Q: The target is Protease I from Actinomycetes: MAETLQGKRVAILAADGVERVELEKPREALEQAGAQTEVLSIHDGEIQARENDLDAAGTFTVDGLVAGASVAHYDALLLPGGTVNPDQLRVDPDAVSFVREFVESGKPVAAICHGPWTLIEAGVVEGRTLTSFPSIRTDLRNAGADVVDQDVVVDGNLITSRSPDDLPAFCDTIVAKFASNSTQGEVTS

The starting minibinder is: MTEEEARDAAAVDEEFEAVQNELGRKRKANGGSRAPPTPEVQELERRADALYERVKEYREIALR

Co-folded model of the target and the binder:
Amino acid sequence: MAETLQGKRVAILAADGVERVELEKPREALEQAGAQTEVLSIHDGEIQARENDLDAAGTFTVDGLVAGASVAHYDALLLPGGTVNPDQLRVDPDAVSFVREFVESGKPVAAICHGPWTLIEAGVVEGRTLTSFPSIRTDLRNAGADVVDQDVVVDGNLITSRSPDDLPAFCDTIVAKFASNSTQGEVTS
Amino acid sequence: MTEEEARDAAAVDEEFEAVQNELGRKRKANGGSRAPPTPEVQELERRADALYERVKEYREIALR
Repeated sequence: MAETLQGKRVAILAADGVERVELEKPREALEQAGAQTEVLSIHDGEIQARENDLDAAGTFTVDGLVAGASVAHYDALLLPGGTVNPDQLRVDPDAVSFVREFVESGKPVAAICHGPWTLIEAGVVEGRTLTSFPSIRTDLRNAGADVVDQDVVVDGNLITSRSPDDLPAFCDTIVAKFASNSTQGEVTS
Repeated sequence: MTEEEARDAAAVDEEFEAVQNELGRKRKANGGSRAPPTPEVQELERRADALYERVKEYREIALR
């Protein structure tokens, strides 16, 4: 298989409390497909990772502050889960603005588990079909989304999944979707 | 990609990351990324965009 994401740059937006496998496995899949990934956060240094929310699972190095990021400089966005992670992101105005602008740009945005909390805060879920971790589905419905219980949901540029059990399907889908929407729209020689 | 081009690409990536981080710090100090940019923020924005164009050029080289 050719490296379908060669030349693509993917933003991974996460804060402390990120569910380790929901960042690590998609990052691994994207990088194996040739993408350059960057972890963006609301602070520099390192973010604390968790396993099943309650157990410490090491850290991830932050590559950049989301406040300094531009949607124009990335081809796709990944929002991993954990509960504390999106809880922190959804109250940071720079994180919320970045997510909103990314979704509105039409570039692919993938979110898993509780990651869609940040999509709610960004005001970008009304009328969209998506899934999430079960505990936030009422929140999404109240925000105007059509919520379904499926391992992966694709609605235009939004790709969503429910939990770590969905990671194989999620990873396959985001590799395919990030490749198709990351292709240059014009041909120049 | 030659070894020299790879070194130059890495240097451009490093500078871009540094400028992006400084831009983030300055934006937070000025009231967030949605606040009207000061001249200092505008200069950092121009530098980031210019560096990103160089990042894209090295991506083109790597794809050949």

A: All structures and binding outcomes here are computed predictions, not measurements.

Q: In the binder's first helix, Gln20 touches the target's Gly68 and Ala69 and hydrogen-bonds to Tyr74. Is predicted binding better after Gln20 to Arg, or not?

A: Better, yes, making this the running best. Arginine still reaches target Gly68 and Tyr74, and adds a salt bridge to Glu38 and a hydrogen bond to the Asp63 backbone. These probably outweigh its proximity to the target's positive Arg9.

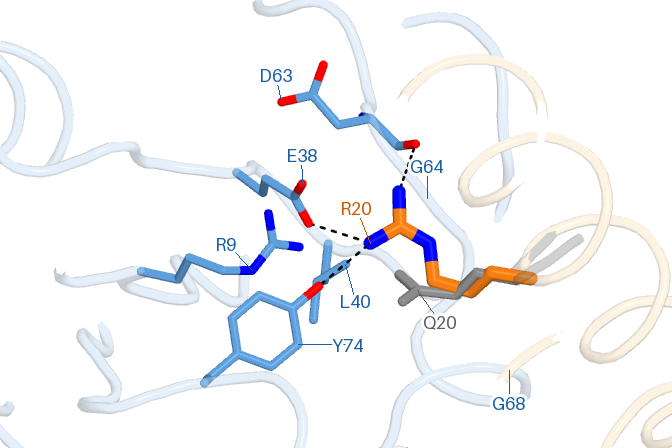
Gln20 to Arg, with the old side chain gray, the new one orange, and target residues including Glu38, Asp63 and Tyr74 blue. Only one of the repeated predictions is pictured each time, with dashes for its possible hydrogen bonds; only those that persist from model to model count as bonds in the text.

Q: Ala62, in the binder's second helix, has no steady target contact. Does Ala62 to Lys improve binding, or is it a liability?

A: Neither; it's predicted to be neutral and isn't kept. Lysine only grazes target Gln6, apparently too lightly to matter.

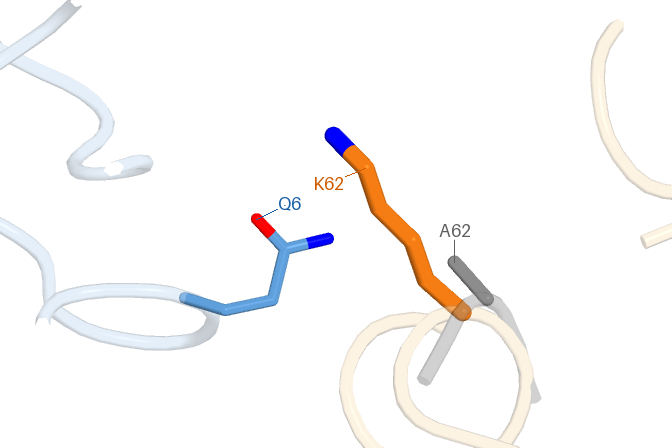
Ala62 to Lys beside target Gln6.

Q: Binder Lys28 touches target Ala67 and pairs with Asp92 and Asp94, while Ser33, in the binder's loop, hydrogen-bonds to Asp94. Say whether Lys28 to Ile with Ser33 to Val raises binding.

A: It doesn't; it lowers predicted binding sharply. No reliable bound arrangement emerges. Losing polar partners for those aspartates may contribute, but neither replacement can be blamed alone.

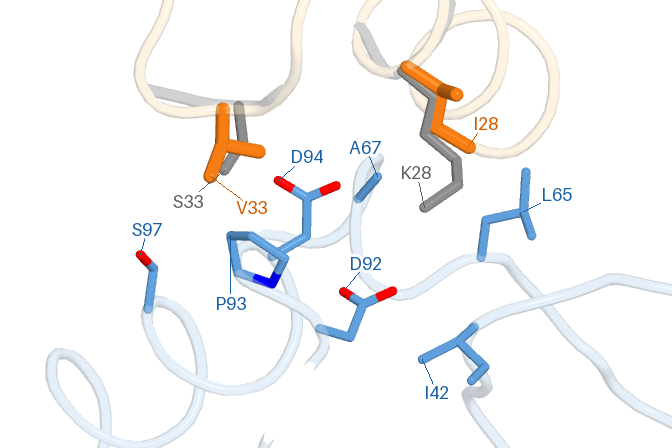
Lys28 to Ile and Ser33 to Val, laid onto the earlier pose near target Ala67, Asp92 and Asp94.

Q: Binder Tyr52, in the second helix, lies against target Arg9 and His73 and bonds to the latter's backbone. True or false: Tyr52 to Phe, with Ser33 to Arg at the Asp94 contact, strengthens binding.

A: True, predicted binding improves, and both join the running best. Phenylalanine keeps both neighbors without the hydrogen bond. Arg33 retains a backbone bond to target Asp94, rests against Ala67 and Phe98, hydrogen-bonds to Ser97 and the Ala69 backbone, and pairs with Glu101. That reach may help, though the credit can't be divided.

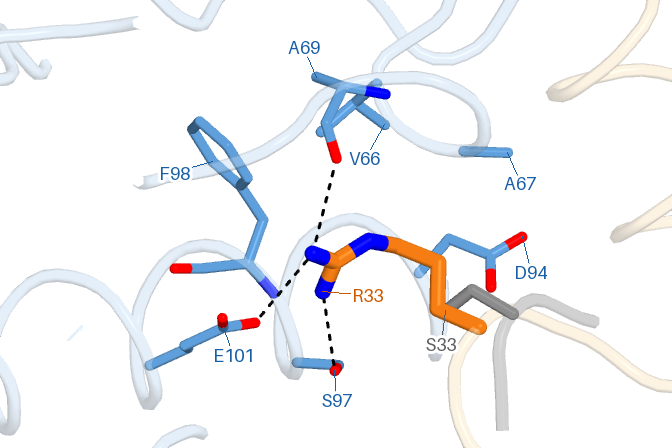
Ser33 to Arg among target Ala67, Asp94, Ser97, Phe98 and Glu101.

Q: Binder Phe16 touches target His73, and nearby binder Arg20 bonds to Glu38, Asp63 and Tyr74. Explain briefly how Phe16 to Tyr with Arg20 to Leu changes binding.

A: The pair erodes predicted binding. Tyrosine adds a hydrogen bond to target His73, but leucine merely skims the surface. Losing arginine's polar network is the likelier cause.

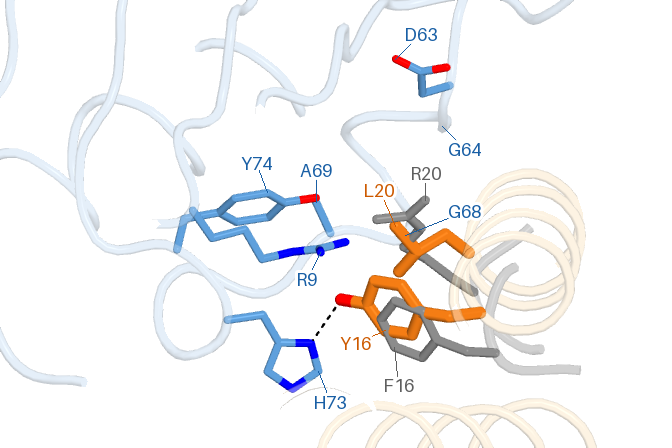
Phe16 to Tyr and Arg20 to Leu near target Asp63, His73 and Tyr74.

Q: Arg27, in the binder's first helix, hydrogen-bonds to the backbone of target Ala67. What's the binding outcome of Arg27 to Leu?

A: A predicted reduction. Leucine touches Ala67, but its side chain cannot donate that bond, which may explain the drop. Binder Lys28 also loses its salt bridge to target Asp94.

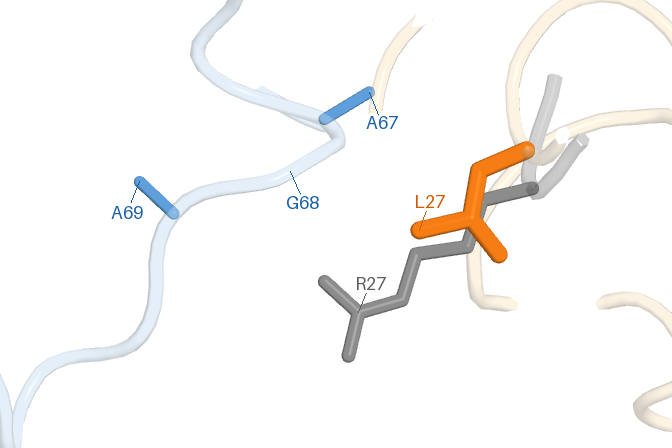
Arg27 to Leu beside target Ala67, Gly68 and Ala69.

Q: With binder Arg27 bonded to target Ala67, and binder Phe52 against Arg9 and His73, is binding better after Arg27 to Phe plus Phe52 to Leu, or not?

A: Not. It's predicted to be far worse. This candidate can't be placed on the target with confidence, so contacts offer no explanation.

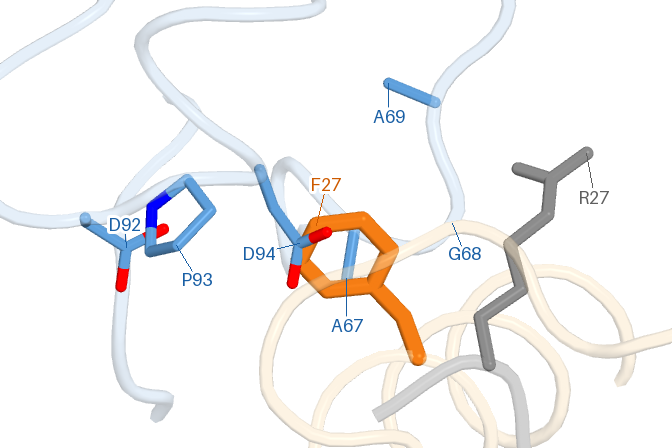
Arg27 to Phe, laid onto the earlier pose near target Ala67, Gly68 and Asp94.

Q: Leu63, near the binder's end, touches target Gln6. Does Leu63 to Ser improve binding, or is it a liability?

A: Neither; it's modelled as neutral, and the running best stands. Serine makes no lasting contact, suggesting this position contributes little.

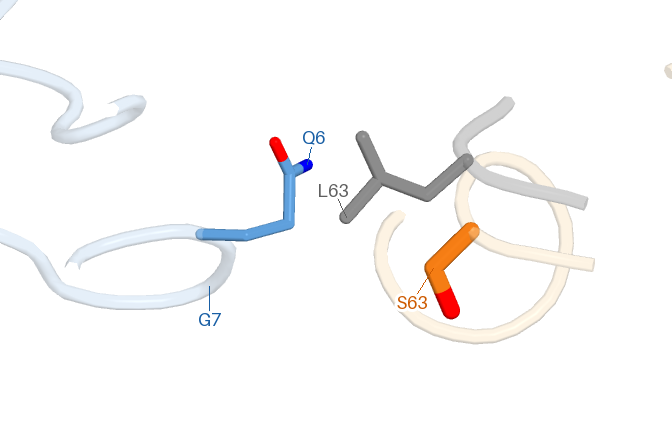
Leu63 to Ser beside target Gln6 and Gly7.

Q: Binder Arg33 spans the target from Ala67 to Glu101. Say whether Arg33 to Tyr raises binding.

A: It doesn't; it lowers computed binding. Tyrosine keeps the bonds to target Ala69 and Asp94 but loses Ala67, Phe98 and Glu101. A rigid ring may fit here less well than a flexible chain.

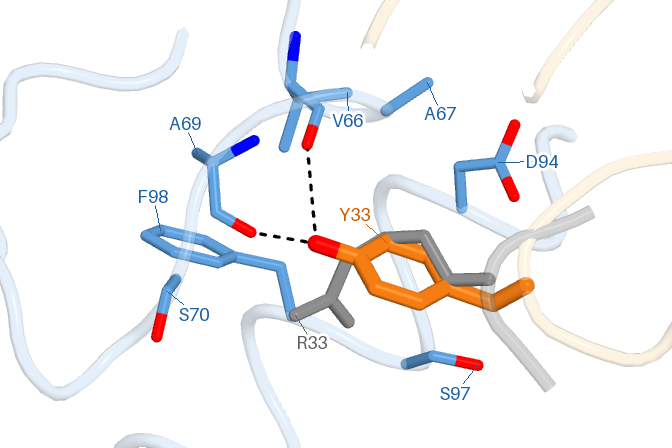
Arg33 to Tyr among target Ala69, Asp94 and Ser97.

Q: Ala10, in the binder's first helix, has no steady contact, unlike the well-connected Arg33. True or false: Ala10 to Pro with Arg33 to Val strengthens binding.

A: False; predicted binding gets weaker. Valine sits against target Pro93, Asp94 and Ser97, short of Glu101. Proline stays off the target but can disrupt a helix, so either could be responsible.

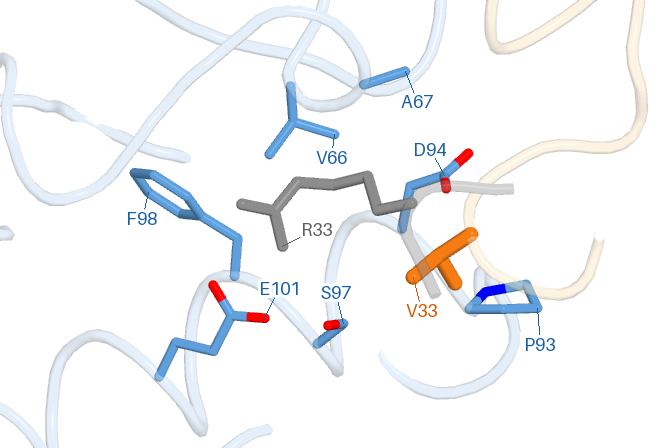
Arg33 to Val near target Pro93, Asp94, Ser97 and Glu101.

Q: Glu17, in the binder's first helix, just brushes target Asp63. Explain how Glu17 to Lys changes binding.

A: It boosts predicted binding greatly and enters the running best. Lysine itself only grazes target Gln36 and Glu38. However, binder Asp13 gains bonds to target Arg9 and Gln36, and binder Asn21 to the Asp63 backbone. Swapping negative for positive near the acidic Glu38 and Asp63 plausibly helps, since charges interact without touching.

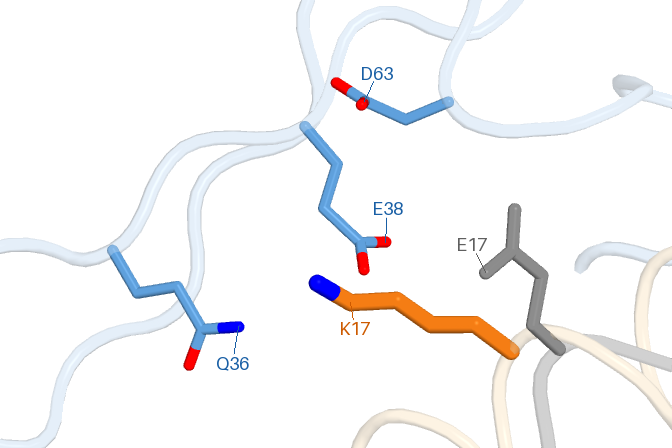
Glu17 to Lys near target Gln36, Glu38 and Asp63.

Q: Binder Asp13 now has a salt bridge to target Arg9 and a hydrogen bond to Gln36. What's the binding outcome of Asp13 to Tyr?

A: No meaningful shift is predicted, so aspartate stays. Tyrosine instead leans on target Glu38 and hydrogen-bonds to it. Either that compensates, or the original bonds matter little.

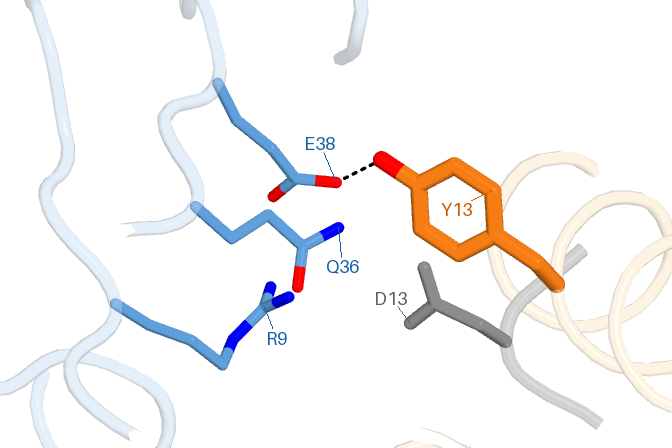
Asp13 to Tyr near target Arg9, Gln36 and Glu38.

Q: In the binder's loop, Gly32 grazes target Asp94, while Arg33 bonds to it and reaches Glu101. Is binding better after Gly32 to Lys with Arg33 to Tyr, or not?

A: Not. The prediction is worse. Lysine finds no steady partner, and tyrosine meets only target Pro93 and Asp94. That fits tyrosine's earlier showing, though losing glycine's flexibility could also hurt.

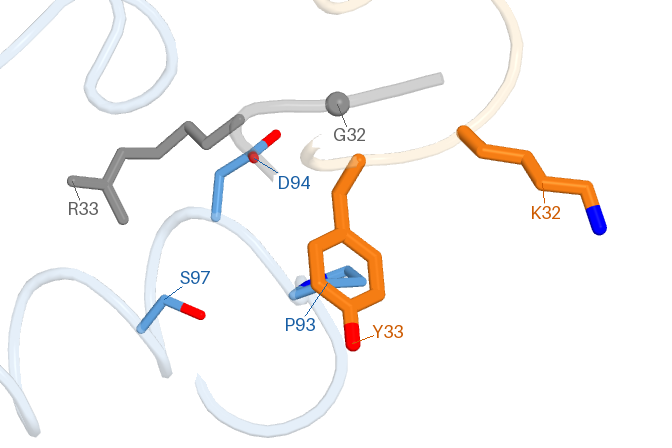
Gly32 to Lys and Arg33 to Tyr near target Pro93, Asp94 and Ser97, with the old binder laid onto the new pose.

Q: Binder Lys28 now touches target Leu65 and Ala67 and bonds to the Ile42 backbone. Does Lys28 to Val, with Arg33 to Asn in that same loop network, improve binding, or is it a liability?

A: Neither; it's computed to be neutral and isn't carried forward. Valine makes only glancing contact, while asparagine stays against target Asp94 and keeps the backbone bond. Both long side chains seem more dispensable than their contacts suggest.

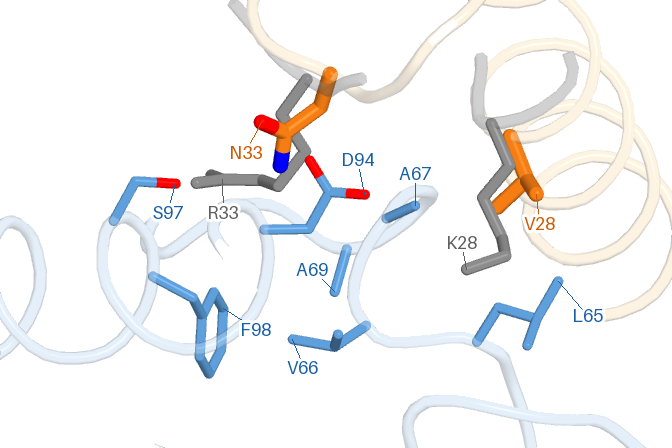
Lys28 to Val and Arg33 to Asn near target Leu65, Ala67 and Asp94.

Q: Binder Phe52 rests against target Arg9 and His73. Say whether Phe52 to Leu alone raises binding.

A: It doesn't; predicted binding falls. Leucine touches target Ala72 and His73 but misses Arg9. A flat aromatic ring probably suits the arginine and histidine better.

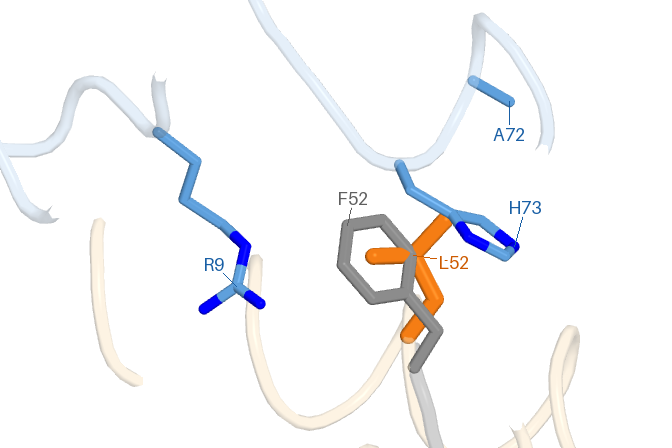
Phe52 to Leu beside target Arg9, Ala72 and His73.

Q: Binder Arg20 still bonds to target Glu38, Asp63 and Tyr74. True or false: Arg20 to Trp strengthens binding.

A: False; modelled binding weakens. Tryptophan covers a broad target patch, including Glu38, Leu40 and Asp63, and bonds to the Leu65 backbone. Bulk apparently can't replace arginine's charge and hydrogen bonds.

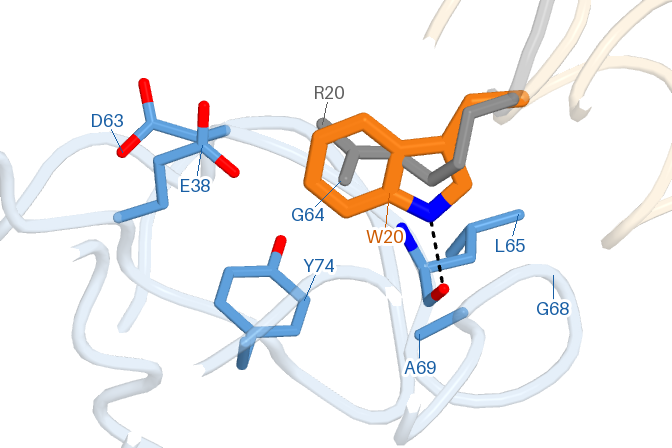
Arg20 to Trp among target Glu38, Asp63, Leu65 and Tyr74.

Q: Binder Ala62 now brushes target Gln6. Explain briefly how Ala62 to Lys changes binding in this running best.

A: It leaves predicted binding as is, so alanine stays. Lysine likewise only brushes Gln6, probably too peripheral a contact to count.

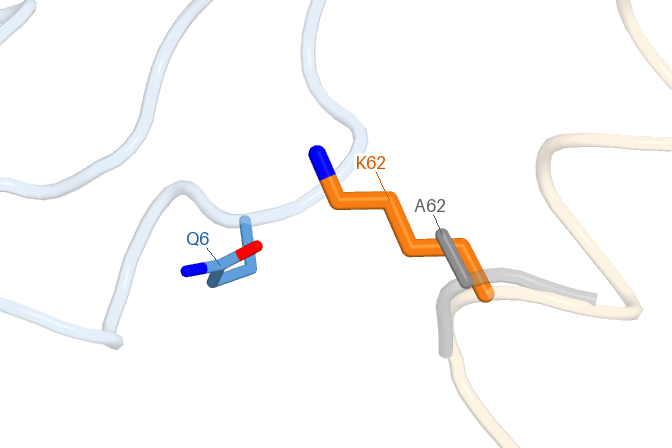
Ala62 to Lys next to target Gln6.

Q: Binder Arg33 holds its contacts, including target Ser97 and Glu101. What's the binding outcome of Arg33 to Met?

A: No meaningful predicted shift, and arginine stays. Methionine keeps contact with target Ala67 and Asp94, including the backbone bond to Asp94, suggesting the Glu101 salt bridge is optional.

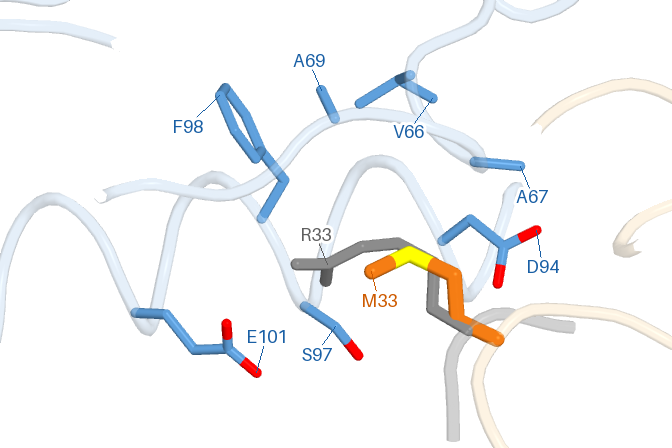
Arg33 to Met among target Ala67, Asp94, Ser97 and Glu101.

Q: Which candidate ranks best overall?

A: The one combining Glu17 to Lys, Gln20 to Arg, Ser33 to Arg and Tyr52 to Phe. Its interface is confidently modelled, and its predicted binding is far better than the start's: MTEEEARDAAAVDEEFKAVRNELGRKRKANGGRRAPPTPEVQELERRADALFERVKEYREIALR

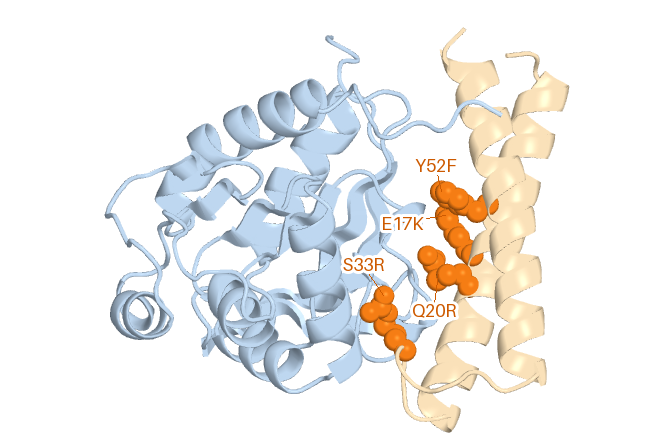
The final complex, with the target pale blue, the binder pale orange, and side chains that differ from the start as orange spheres.

Q: What does this target want from a binder?

A: The predictions favor positive side chains along the binder's first helix: Lys17 near target Glu38, Arg20 bonding to Glu38, Asp63 and Tyr74, and Arg27 reaching the Ala67 backbone. They also favor an aromatic ring at binder position 52, against target Arg9 and His73. Loop position 33 sits on target Asp94 and accepts arginine, methionine or, alongside Val28, asparagine. Binder positions 13, 62 and 63 tolerate the replacements tried.

They disfavor glutamate at 17, tyrosine at 33, leucine at 52, and trading arginine's polar bonds at 20 or 27 for hydrophobic contact.